The target is the bacterial response regulator Rcp1, and the binder is a nanobody.

Target sequence: MARAVEPTLLIVEDSPEDLEATLRALARSGRDRRIAHCADGDEALDYLRRRGRYSKPDAAPRPALVLLDLNLPGTDGREVLTEIKADESLRTIPVVVLTTSADRGDVEACYRAGASGYVQKPVAHEDLVVRMRRTEEFWLDTVEPPTPEGVGAR

Starting nanobody sequence: QVQLVESGGGLVQAGGSLRLACIASGRTSGISMMAWFRQAPGKEREFVAAILVSVGLAYYGESVKGRFTISRDNAKNTVYLQMNRLKPEDTAVYFCAADGFISIRIRADRLYDFWGQGTQVTVSS

Predicted starting complex, target first:
């Protein structure tokens, strides 16, 4: 049975220009997406752990997908990825890295840390549209999302 | 519960300027978008401008682009609409709207959860 609940996409991105480009690319799909946005790594961790401004009910719905830039102020995106995947309540959330870095070391380290994918931001906007359509169609429209795990004995 | 209160409306001659303010109160920490819509008598509500609160990205309706500027003051939970070179066709009730999420259909008024009561702007010839 299909459910009507729209999944939440969390975008973690400090650059207004890059956020706008990503939003424009997603808009080309014609689907309304429920999008939450965090501008740095500390805010992203507060969102995911429902701390600070996100501690109130309904302020931070669990994302079905995190699009994560590596180059973030404060807690860097590599640290955010590591913290997500080390947390038993969060590790099942798919994290796709979306970043300008083509550094082979970053690619290998992100996969070792548990990234679900690594997508380099392309130069041409039309390439970004294609990559975002493929990403959202797979993770938001195709896969069966995991049920949030309960917090067991810690 | 978010409450939105508009201010700064009034009567102005064509070519003049006004600055509207929208002050958000209540559970404001969850607001991701704020926008201005306007409605003239007998017309459908029209998108004017929107801003992504976290990063300051701004969007404008075609009829106001280049004349209006939306801006934010996060410390005051306030969004402003600076309206320059006003025309009689800008006469309308201006409404502030807000939502907890980013909608890629920013012009769709039905996707904004919170609304102010509106402020009248009248531009005389």
């Amino acid at each position: 049975m299909a459910r009507a609940v729209e999944p939440t996409l969390l975008i973690v991105e400090d650059s207004p220009e890059d956020l706008e480009a990503t939003l424009r690319a997603l808009a080309r799909s014609g689907r309304d997406r429920r999008i939450a946005h965090c501008a740095d790594g500390d805010e992203a961790l507060d969102y995911l752990r429902r701390r600070g401004r996100y501690s109130k009910p309904d302020a931070a719905p669990r994302p079905a997908l995190v699009l994560l830039d590596l180059n973030l102020p404060g807690t860097d995106g590599r640290e955010v990825l590591t913290e997500i995947k080390a947390d038993e309540s969060l590790r099942t959330i798919p994290v796709v890295v979306l970043t300008t870095s083509a550094d082979r070391g970053d690619v290998e380290a992100c996969y070792r840390a548990g990234a679900s994918g690594y997508v380099q931001k392309p130069v041409a906007h039309e390439d970004l549209v294609v990559r975002m359509r493929r990403t959202e169609e797979f993770w938001l429209d195709t896969v069966e999302p995991p049920t949030p795990e309960g917090v067991g004995a810690r | 519960q978010v409450q939105l209160v508009e201010s700064g409306g009034g009567l102005v001659q064509a070519g003049g300027s006004l600055r509207l303010a929208c002050i958000a109160s209540g559970r404001t920490s969850g607001i991701s978008m704020m926008a201005w819509f306007r409605q003239a008598p007998g017309k459908e509500r029209e998108f004017v401008a929107a801003i992504l609160v976290s990063v300051g990205l701004a969007y404008y309706g075609e009829s106001v682009k280049g004349r209006f500027t939306i801006s934010r003051d996060n410390a005051k939970n306030t969004v402003y609409l600076q309206m320059n070179r006003l025309k009689p066709e800008d006469t309308a009730v201006y409404f502030c709207a807000a939502d907890g999420f980013i909608s890629i259909r920013i012009r769709a008024d039905r996707l904004y959860d919170f609304w102010g009561q509106g402020t009248q702007v009248t531009v005389s010839s």

No binding was measured here: both the structures and the effects of the mutations are the output of a structure prediction model.

The first design carried I104L/L111R, two mutations in CDR3 of the starting nanobody, which served as the first template (residues are numbered sequentially along each chain). Ile104 had packed against the target's Leu26, Ala27 and Ile35, while Leu111 only grazed its Asp32. The I104L/L111R variant, set against the template, was predicted to be a stronger binder of the target. Leu104 now also reached the target's Leu23 and Arg33, and its backbone hydrogen-bonded to Asp32. Arg111 formed a salt bridge with Asp32, although the binder's Arg105 gave up its own. A positive charge facing an acidic residue probably helped, but the two mutations were not separated. Both were carried forward.

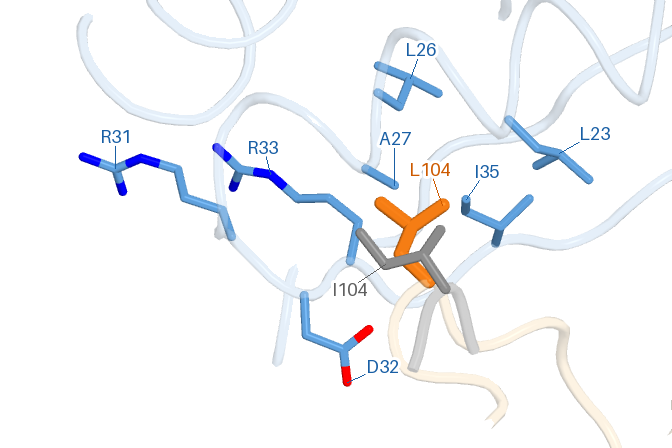
Close-up of I104L, with the old side chain in gray, the new one in orange and target residues including Leu26, Ala27 and Ile35 in blue. Dashes in these pictures mark polar contacts in a single prediction; the discussion ignores those that don't recur across predictions.

The second design combined V55F/L57I in CDR2 with L104T in CDR3. Val55 had rested on the target's Pro16 and Leu19, Leu57 on Pro16 and Glu20, and Leu104 on the largely nonpolar patch described above. In the presence of V55F/L57I/L104T, binding to the target was predicted to be greatly enhanced. Phe55 spread over Asp14, Ser15, Pro16, Leu19 and His37. Ile57 met Leu19 and Glu20. Thr104 made fewer nonpolar contacts, but its side chain hydrogen-bonded to the backbone of Arg31 and Arg33, and its own backbone paired with that of Arg33. The larger aromatic ring at position 55 likely contributed, though its share cannot be isolated. This variant became the template.

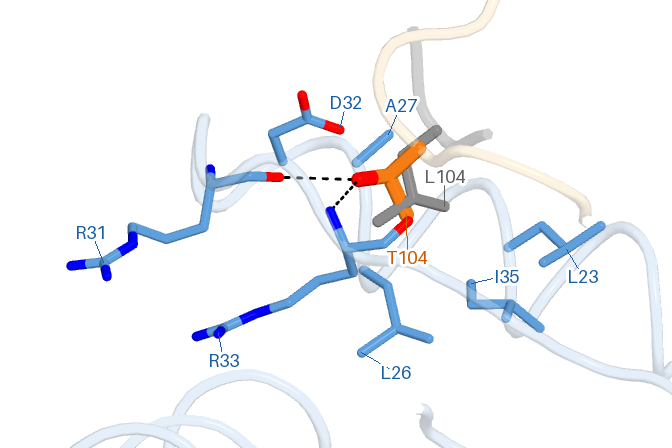
Close-up of L104T beside target residues Leu26, Ala27, Arg31 and Arg33.

Next came I57L/S103D/R110K. In the template, Ile57 touched the target's Leu19 and Glu20, Ser103 hydrogen-bonded to Asp32, and Arg110 formed a salt bridge with that same aspartate. The I57L/S103D/R110K mutations were predicted to compromise affinity for the target severely. Leu57 kept only Glu20, Lys110 lost the salt bridge, and Asp103 sat close to Asp32. Two negative charges so near each other would be expected to repel, which may explain part of the loss. The template was unchanged.

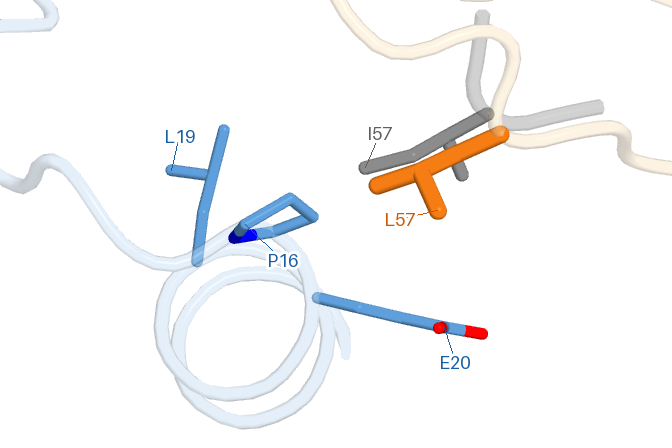
Close-up of I57L beside target residues Pro16, Leu19 and Glu20.

The S29F/S103Y/R105G design altered CDR1 and CDR3. Ser29 had made only slight contact with the target's Arg53. Ser103 hydrogen-bonded to Asp32, and the side chain of Arg105 hydrogen-bonded to the backbone of Gly30 while lying against Asp32. In the S29F/S103Y/R105G variant, recognition of the target was predicted to be poorer. Tyr103 packed against Asp32 and Arg34, but Phe29 added little. Gly105 has no side chain to replace the lost bond to Gly30, a plausible contributor to the decline. The template stayed in place.

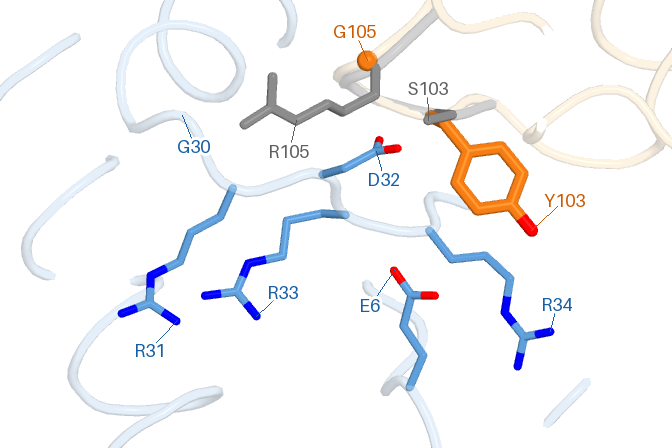
Close-up of S103Y and R105G beside target residues Gly30, Asp32 and Arg34.

In S54D/I102L/R110Y, the first mutation lay in CDR2 and the others in CDR3. Ser54 had hydrogen-bonded to the target's His37. Ile102 had packed against Leu23 and Ile35 while pairing backbone to backbone with Ile35, and Arg110 had bridged to Asp32. In comparison to the template, the binder carrying S54D/I102L/R110Y showed a predicted loss of affinity for the target. Leu102 kept its backbone pairing but exchanged Leu23 for His37, and Tyr110 hydrogen-bonded to Asp32. Asp54 now lay near the target's Glu43, where like charges probably disfavored it. The template was retained.

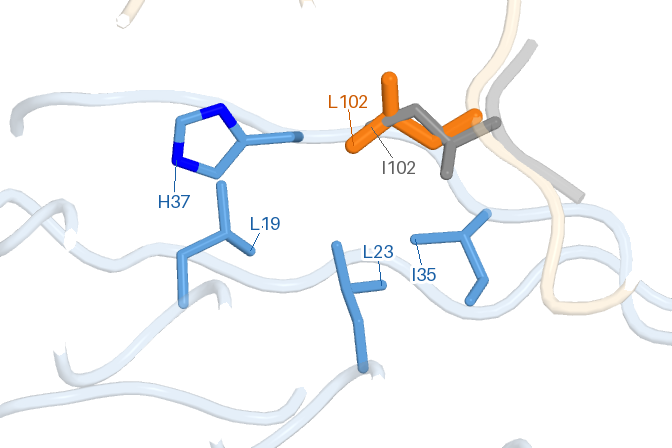
Close-up of I102L beside target residues Leu23, Ile35 and His37.

Another design brought together L52F/F55L in CDR2 and R105Y in CDR3. Leu52 had only brushed the target's Leu23. Phe55 covered the surface from Asp14 to Leu19 together with His37, and Arg105 held Gly30 and Asp32. On this prediction, L52F/F55L/R105Y would make binding much weaker. The model did not settle on a reliable placement for the variant, so there are no new contacts to interpret and no single mutation to blame. The template did not change.

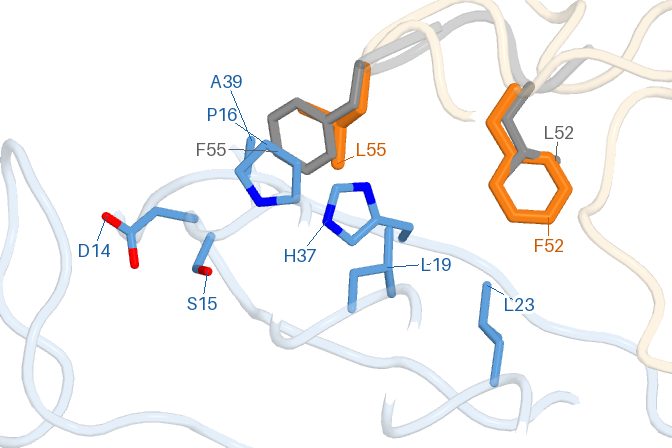
Close-up of F55L and L52F beside target residues Pro16, Leu19, Leu23 and His37.

With S54V/R105K/R110A, three polar or charged side chains were replaced: Ser54, bonded to the target's His37; Arg105, bonded to the backbone of Gly30; and Arg110, bridged to Asp32. The S54V/R105K/R110A variant, set against the template, was predicted to be a weaker binder of the target. Lys105 preserved the bond to Gly30. Val54 still touched His37 but could not hydrogen-bond through its nonpolar side chain, and Ala110 made no lasting contact. Losing a charge opposite Asp32 may have mattered as well. The earlier template was kept.

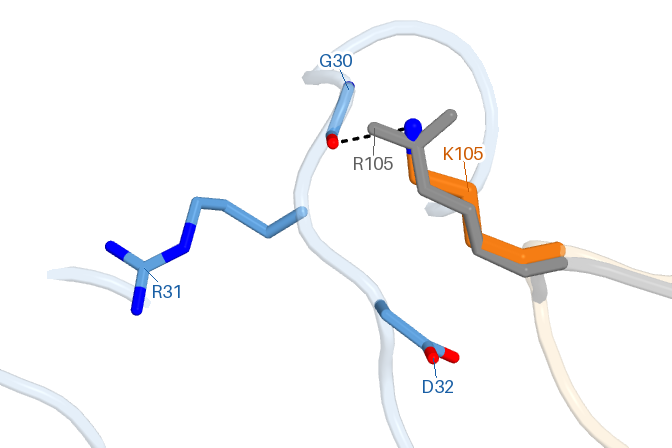
Close-up of R105K beside target residues Gly30, Arg31 and Asp32.

The F55P/Y59F/I102V design changed two CDR2 residues and one in CDR3. Phe55 had covered Pro16, Leu19 and their neighbors on the target, Tyr59 had lightly touched Leu23, and Ile102 had packed against Leu23 and Ile35. In the presence of F55P/Y59F/I102V, binding to the target was predicted to be greatly diminished. Again the model gave no dependable position for the altered residues. Proline and valine are both smaller than the residues they replaced, so lost nonpolar contact is possible, but the prediction cannot confirm it. The template remained as before.

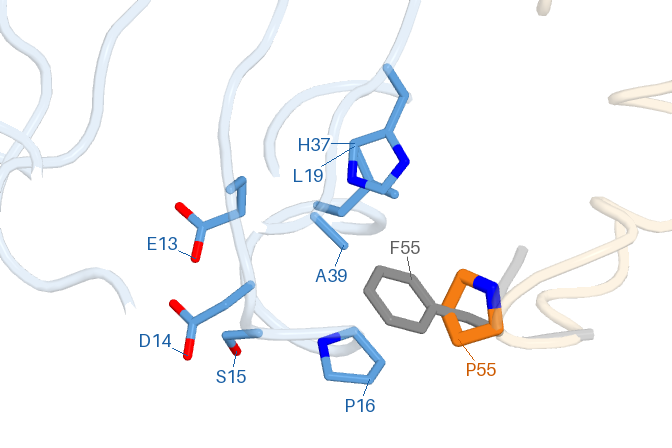
Close-up of F55P beside target residues Asp14, Pro16, Leu19 and His37.

S54Y/I102L paired a CDR2 mutation with one in CDR3. Ser54 had hydrogen-bonded to the target's His37, and Ile102 had filled the space beside Leu23 and Ile35. The S54Y/I102L mutations were predicted to compromise affinity for the target severely. Tyr54 made only marginal contact with His37, and the hydrogen bond was gone. Leu102 shifted from Leu23 toward His37 while keeping its backbone pairing with Ile35. The bulk of tyrosine may have suited position 54 poorly, although these modest contact changes do not fully account for so large a loss. The template was not replaced.

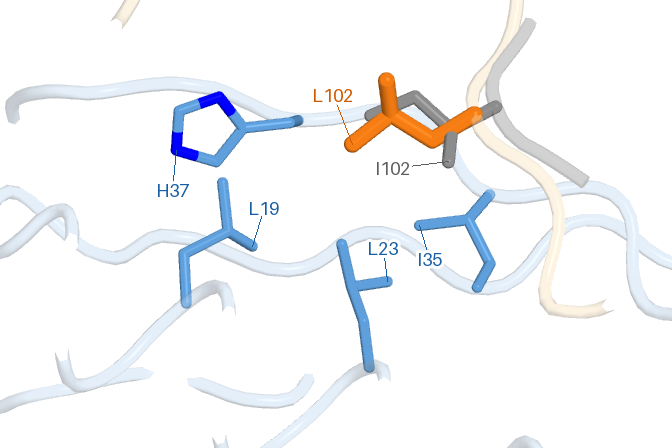
Close-up of I102L beside target residues Leu19, Leu23, Ile35 and His37.

For L52F/S54Q/F101Y, the template residues were Leu52, near the target's Leu23; Ser54, bonded to His37; and Phe101 in CDR3, packed against Arg34, Ile35 and Pro61. In the L52F/S54Q/F101Y variant, recognition of the target was predicted to be much poorer. No trustworthy arrangement of the new side chains emerged, and the contacts therefore leave the cause open. The template carried over unchanged.

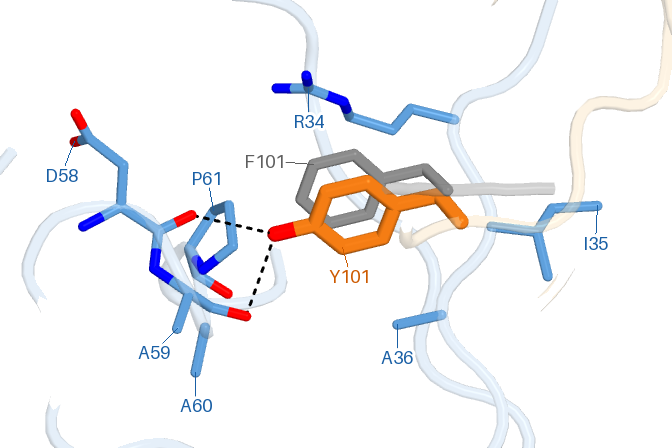
Close-up of F101Y beside target residues Arg34, Ile35 and Pro61.

The R27S/F55Y/T104V design touched all three CDRs. The side chain of Arg27 had hydrogen-bonded to the backbone of the target's Pro57, Phe55 had covered Pro16 and Leu19, and Thr104 had bonded to Arg31 and Arg33. In comparison to the template, the binder carrying R27S/F55Y/T104V showed a large predicted loss of affinity for the target. Tyr55 kept most of the packing and even gained hydrogen bonds to the backbone of Glu13 and Asp14. Val104, however, retained only Leu26 and Ala27. Its nonpolar side chain could not replace threonine's hydrogen bonds, a likely part of the loss. The template stood.

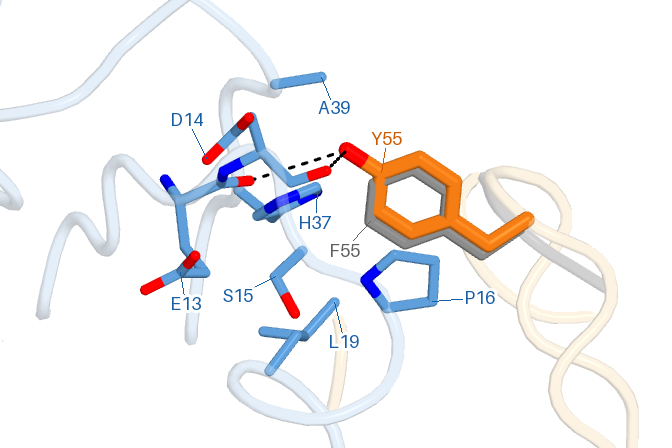
Close-up of F55Y beside target residues Glu13, Asp14, Pro16 and Leu19.

R105K/R110E altered two CDR3 arginines, one bonded to the backbone of the target's Gly30 and the other bridged to Asp32. On this prediction, R105K/R110E would make binding weaker. Lys105 still lay against Asp32 but lost Gly30, and Glu110 found no stable partner. A negative side chain cannot form a salt bridge with an aspartate, which fits the result. The same template was used again.

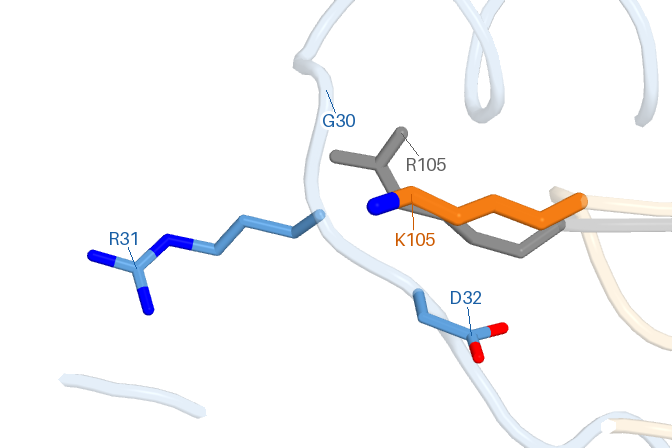
Close-up of R105K beside target residues Gly30, Arg31 and Asp32.

The S29F/L52P design replaced Ser29, lightly in contact with the target's Arg53, and Leu52, lightly in contact with Leu23. The S29F/L52P variant, set against the template, was predicted to be a far weaker binder of the target. Phe29 packed against Arg53, whereas Pro52 touched nothing consistently. Elsewhere, Ser54 lost its bond to His37, Phe55 left Asp14 and Ser15, and Arg27 came close to the like-charged Lys56. These disturbances probably outweighed the new contact, but the two mutations cannot be told apart. The template was preserved.

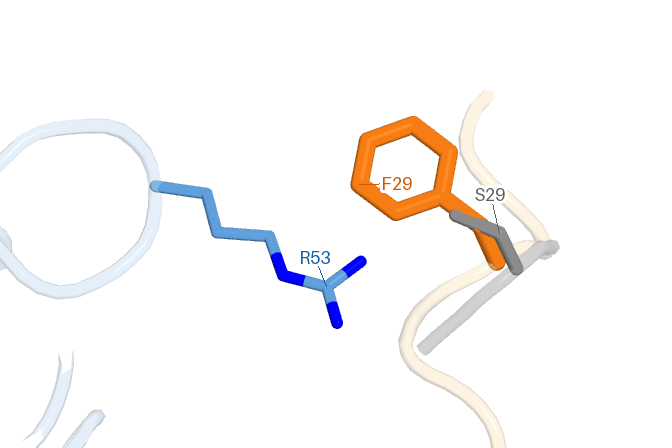
Close-up of S29F beside target residue Arg53, with the old binder laid onto the new pose.

S54K/G100F/S103Y changed one CDR2 residue and two in CDR3. Ser54 had bonded to the target's His37, Gly100 had made no steady contact, and Ser103 had bonded to Asp32. In the presence of S54K/G100F/S103Y, binding to the target was predicted to be enhanced. Lys54 formed a salt bridge with Glu43 and hydrogen-bonded to the backbone of His37, despite lying near the like-charged Arg53. Tyr103 packed against Asp32 and Arg34, while Phe100 merely skimmed Asp58. Arg27 gained a salt bridge with Asp58, but Arg110 lost its own with Asp32. Opposite charges at Lys54 and Glu43 offer a reasonable partial explanation. All three mutations entered the template.

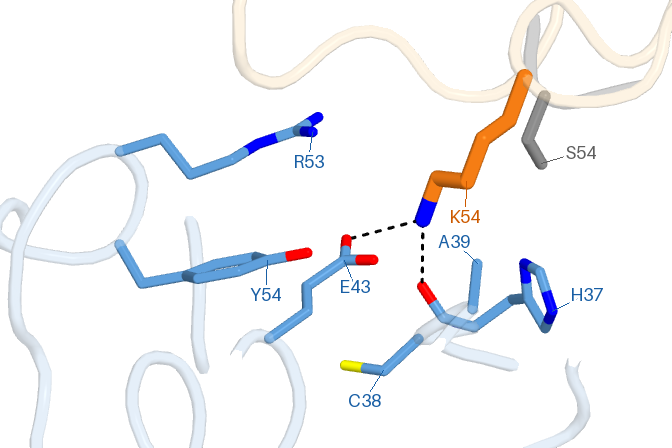
Close-up of S54K beside target residues His37, Glu43 and Arg53.

Y59D/F101I/I102T was built on this updated template. Tyr59 had grazed the target's Glu20 and Leu23, Phe101 had packed against Arg34, Ile35, Ala36 and Pro61, and Ile102 had packed against Leu23 and Ile35. The Y59D/F101I/I102T mutations were predicted to compromise affinity for the target severely. Ile101 kept only Arg34, Thr102 lost Leu23, and Asp59 made no steady contact. The smaller side chains at 101 and 102 likely left nonpolar surface uncovered. The template was unaltered.

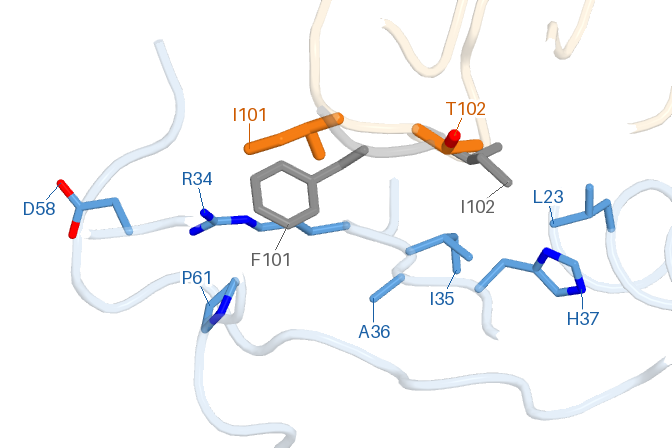
Close-up of F101I and I102T beside target residues Leu23, Arg34, Ile35 and Pro61.

K54S/Y103R/R105G removed Lys54, bridged to the target's Glu43; Tyr103, packed against Asp32 and Arg34; and Arg105, bonded to Gly30 and Asp32. In the K54S/Y103R/R105G variant, recognition of the target was predicted to be much poorer. Arg103 gained a salt bridge with Glu6, yet it also lay against the like-charged Arg34. Ser54 hardly met His37, and Gly105 made no steady contact. The loss of two positively charged side chains from positions 54 and 105 plausibly outweighed the one gained. The template held.

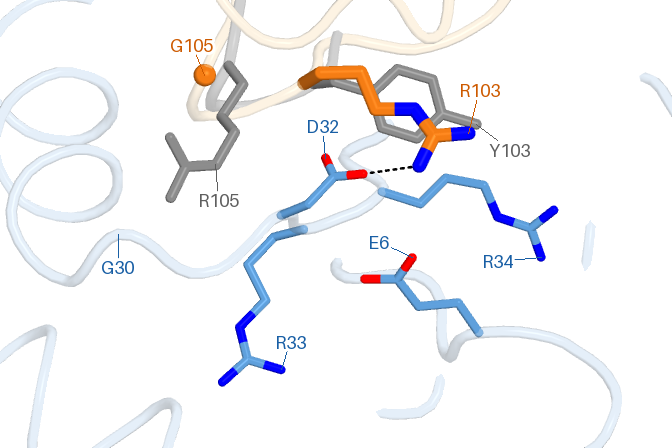
Close-up of Y103R and R105G beside target residues Glu6, Gly30, Asp32 and Arg34.

I57T/F101Y/Y103G affected Ile57, in contact with the target's Pro16 and Glu20; Phe101, set against Arg34, Ile35, Ala36 and Pro61; and Tyr103, beside Asp32 and Arg34. In comparison to the template, the binder carrying I57T/F101Y/Y103G showed a large predicted loss of affinity for the target. Tyr101 kept every one of Phe101's contacts, but Thr57 and Gly103 kept little. Their smaller size is the simplest explanation, without showing which mattered more. The template was not updated.

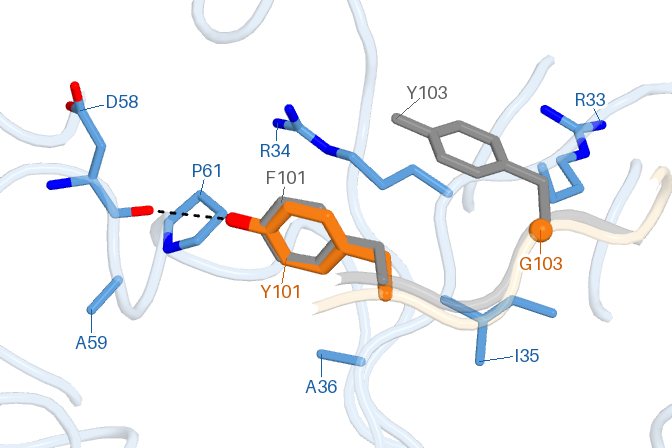
Close-up of F101Y and Y103G beside target residues Arg34, Ile35, Ala36 and Pro61.

The best design overall was therefore the S54K/G100F/S103Y variant, which also retained V55F, L57I, L111R and threonine at position 104. It was predicted to bind far more strongly than the starting nanobody.

Final nanobody sequence: QVQLVESGGGLVQAGGSLRLACIASGRTSGISMMAWFRQAPGKEREFVAAILVKFGIAYYGESVKGRFTISRDNAKNTVYLQMNRLKPEDTAVYFCAADFFIYTRIRADRRYDFWGQGTQVTVSS

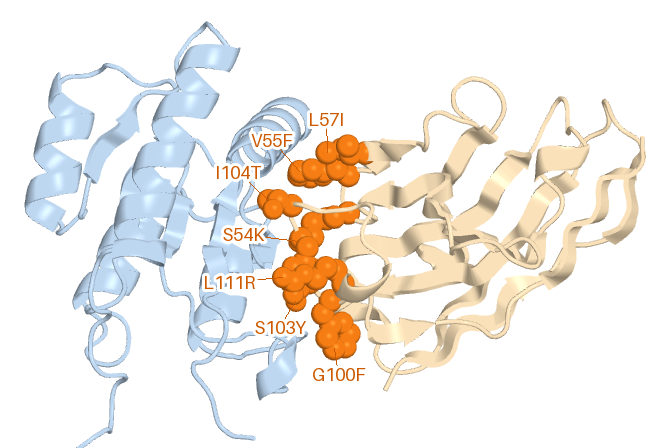
The whole final complex, with the target in pale blue, the binder in pale orange and the side chains that differ from the start shown as orange spheres.

The predictions favor a binder that offers this target nonpolar bulk flanked by positive charge. Phe55 and Ile57 cover the area around Pro16, Leu19 and Glu20. Phe101 and Ile102 serve the strip from Arg34 to Ala36, with Leu23 and Pro61 at its edges. Every substitute tried at 101 and 102 accompanied a loss, even the conservative ones, though always alongside other mutations. Thr104 is favored for its hydrogen bonds to Arg31, Asp32 and Arg33. Arg105 and Arg111 suit the acidic Asp32, with Arg111 also reaching Glu6, and Lys54 suits Glu43. Tyr103 is less certain, having appeared in both a weaker and a stronger design. So is Arg110, whose replacements all accompanied losses but whose salt bridge is absent from the best design. The predictions advise against acidic side chains facing Asp32 or Glu43, against glycine at 105, and against shrinking the nonpolar residues at 55, 101 and 102.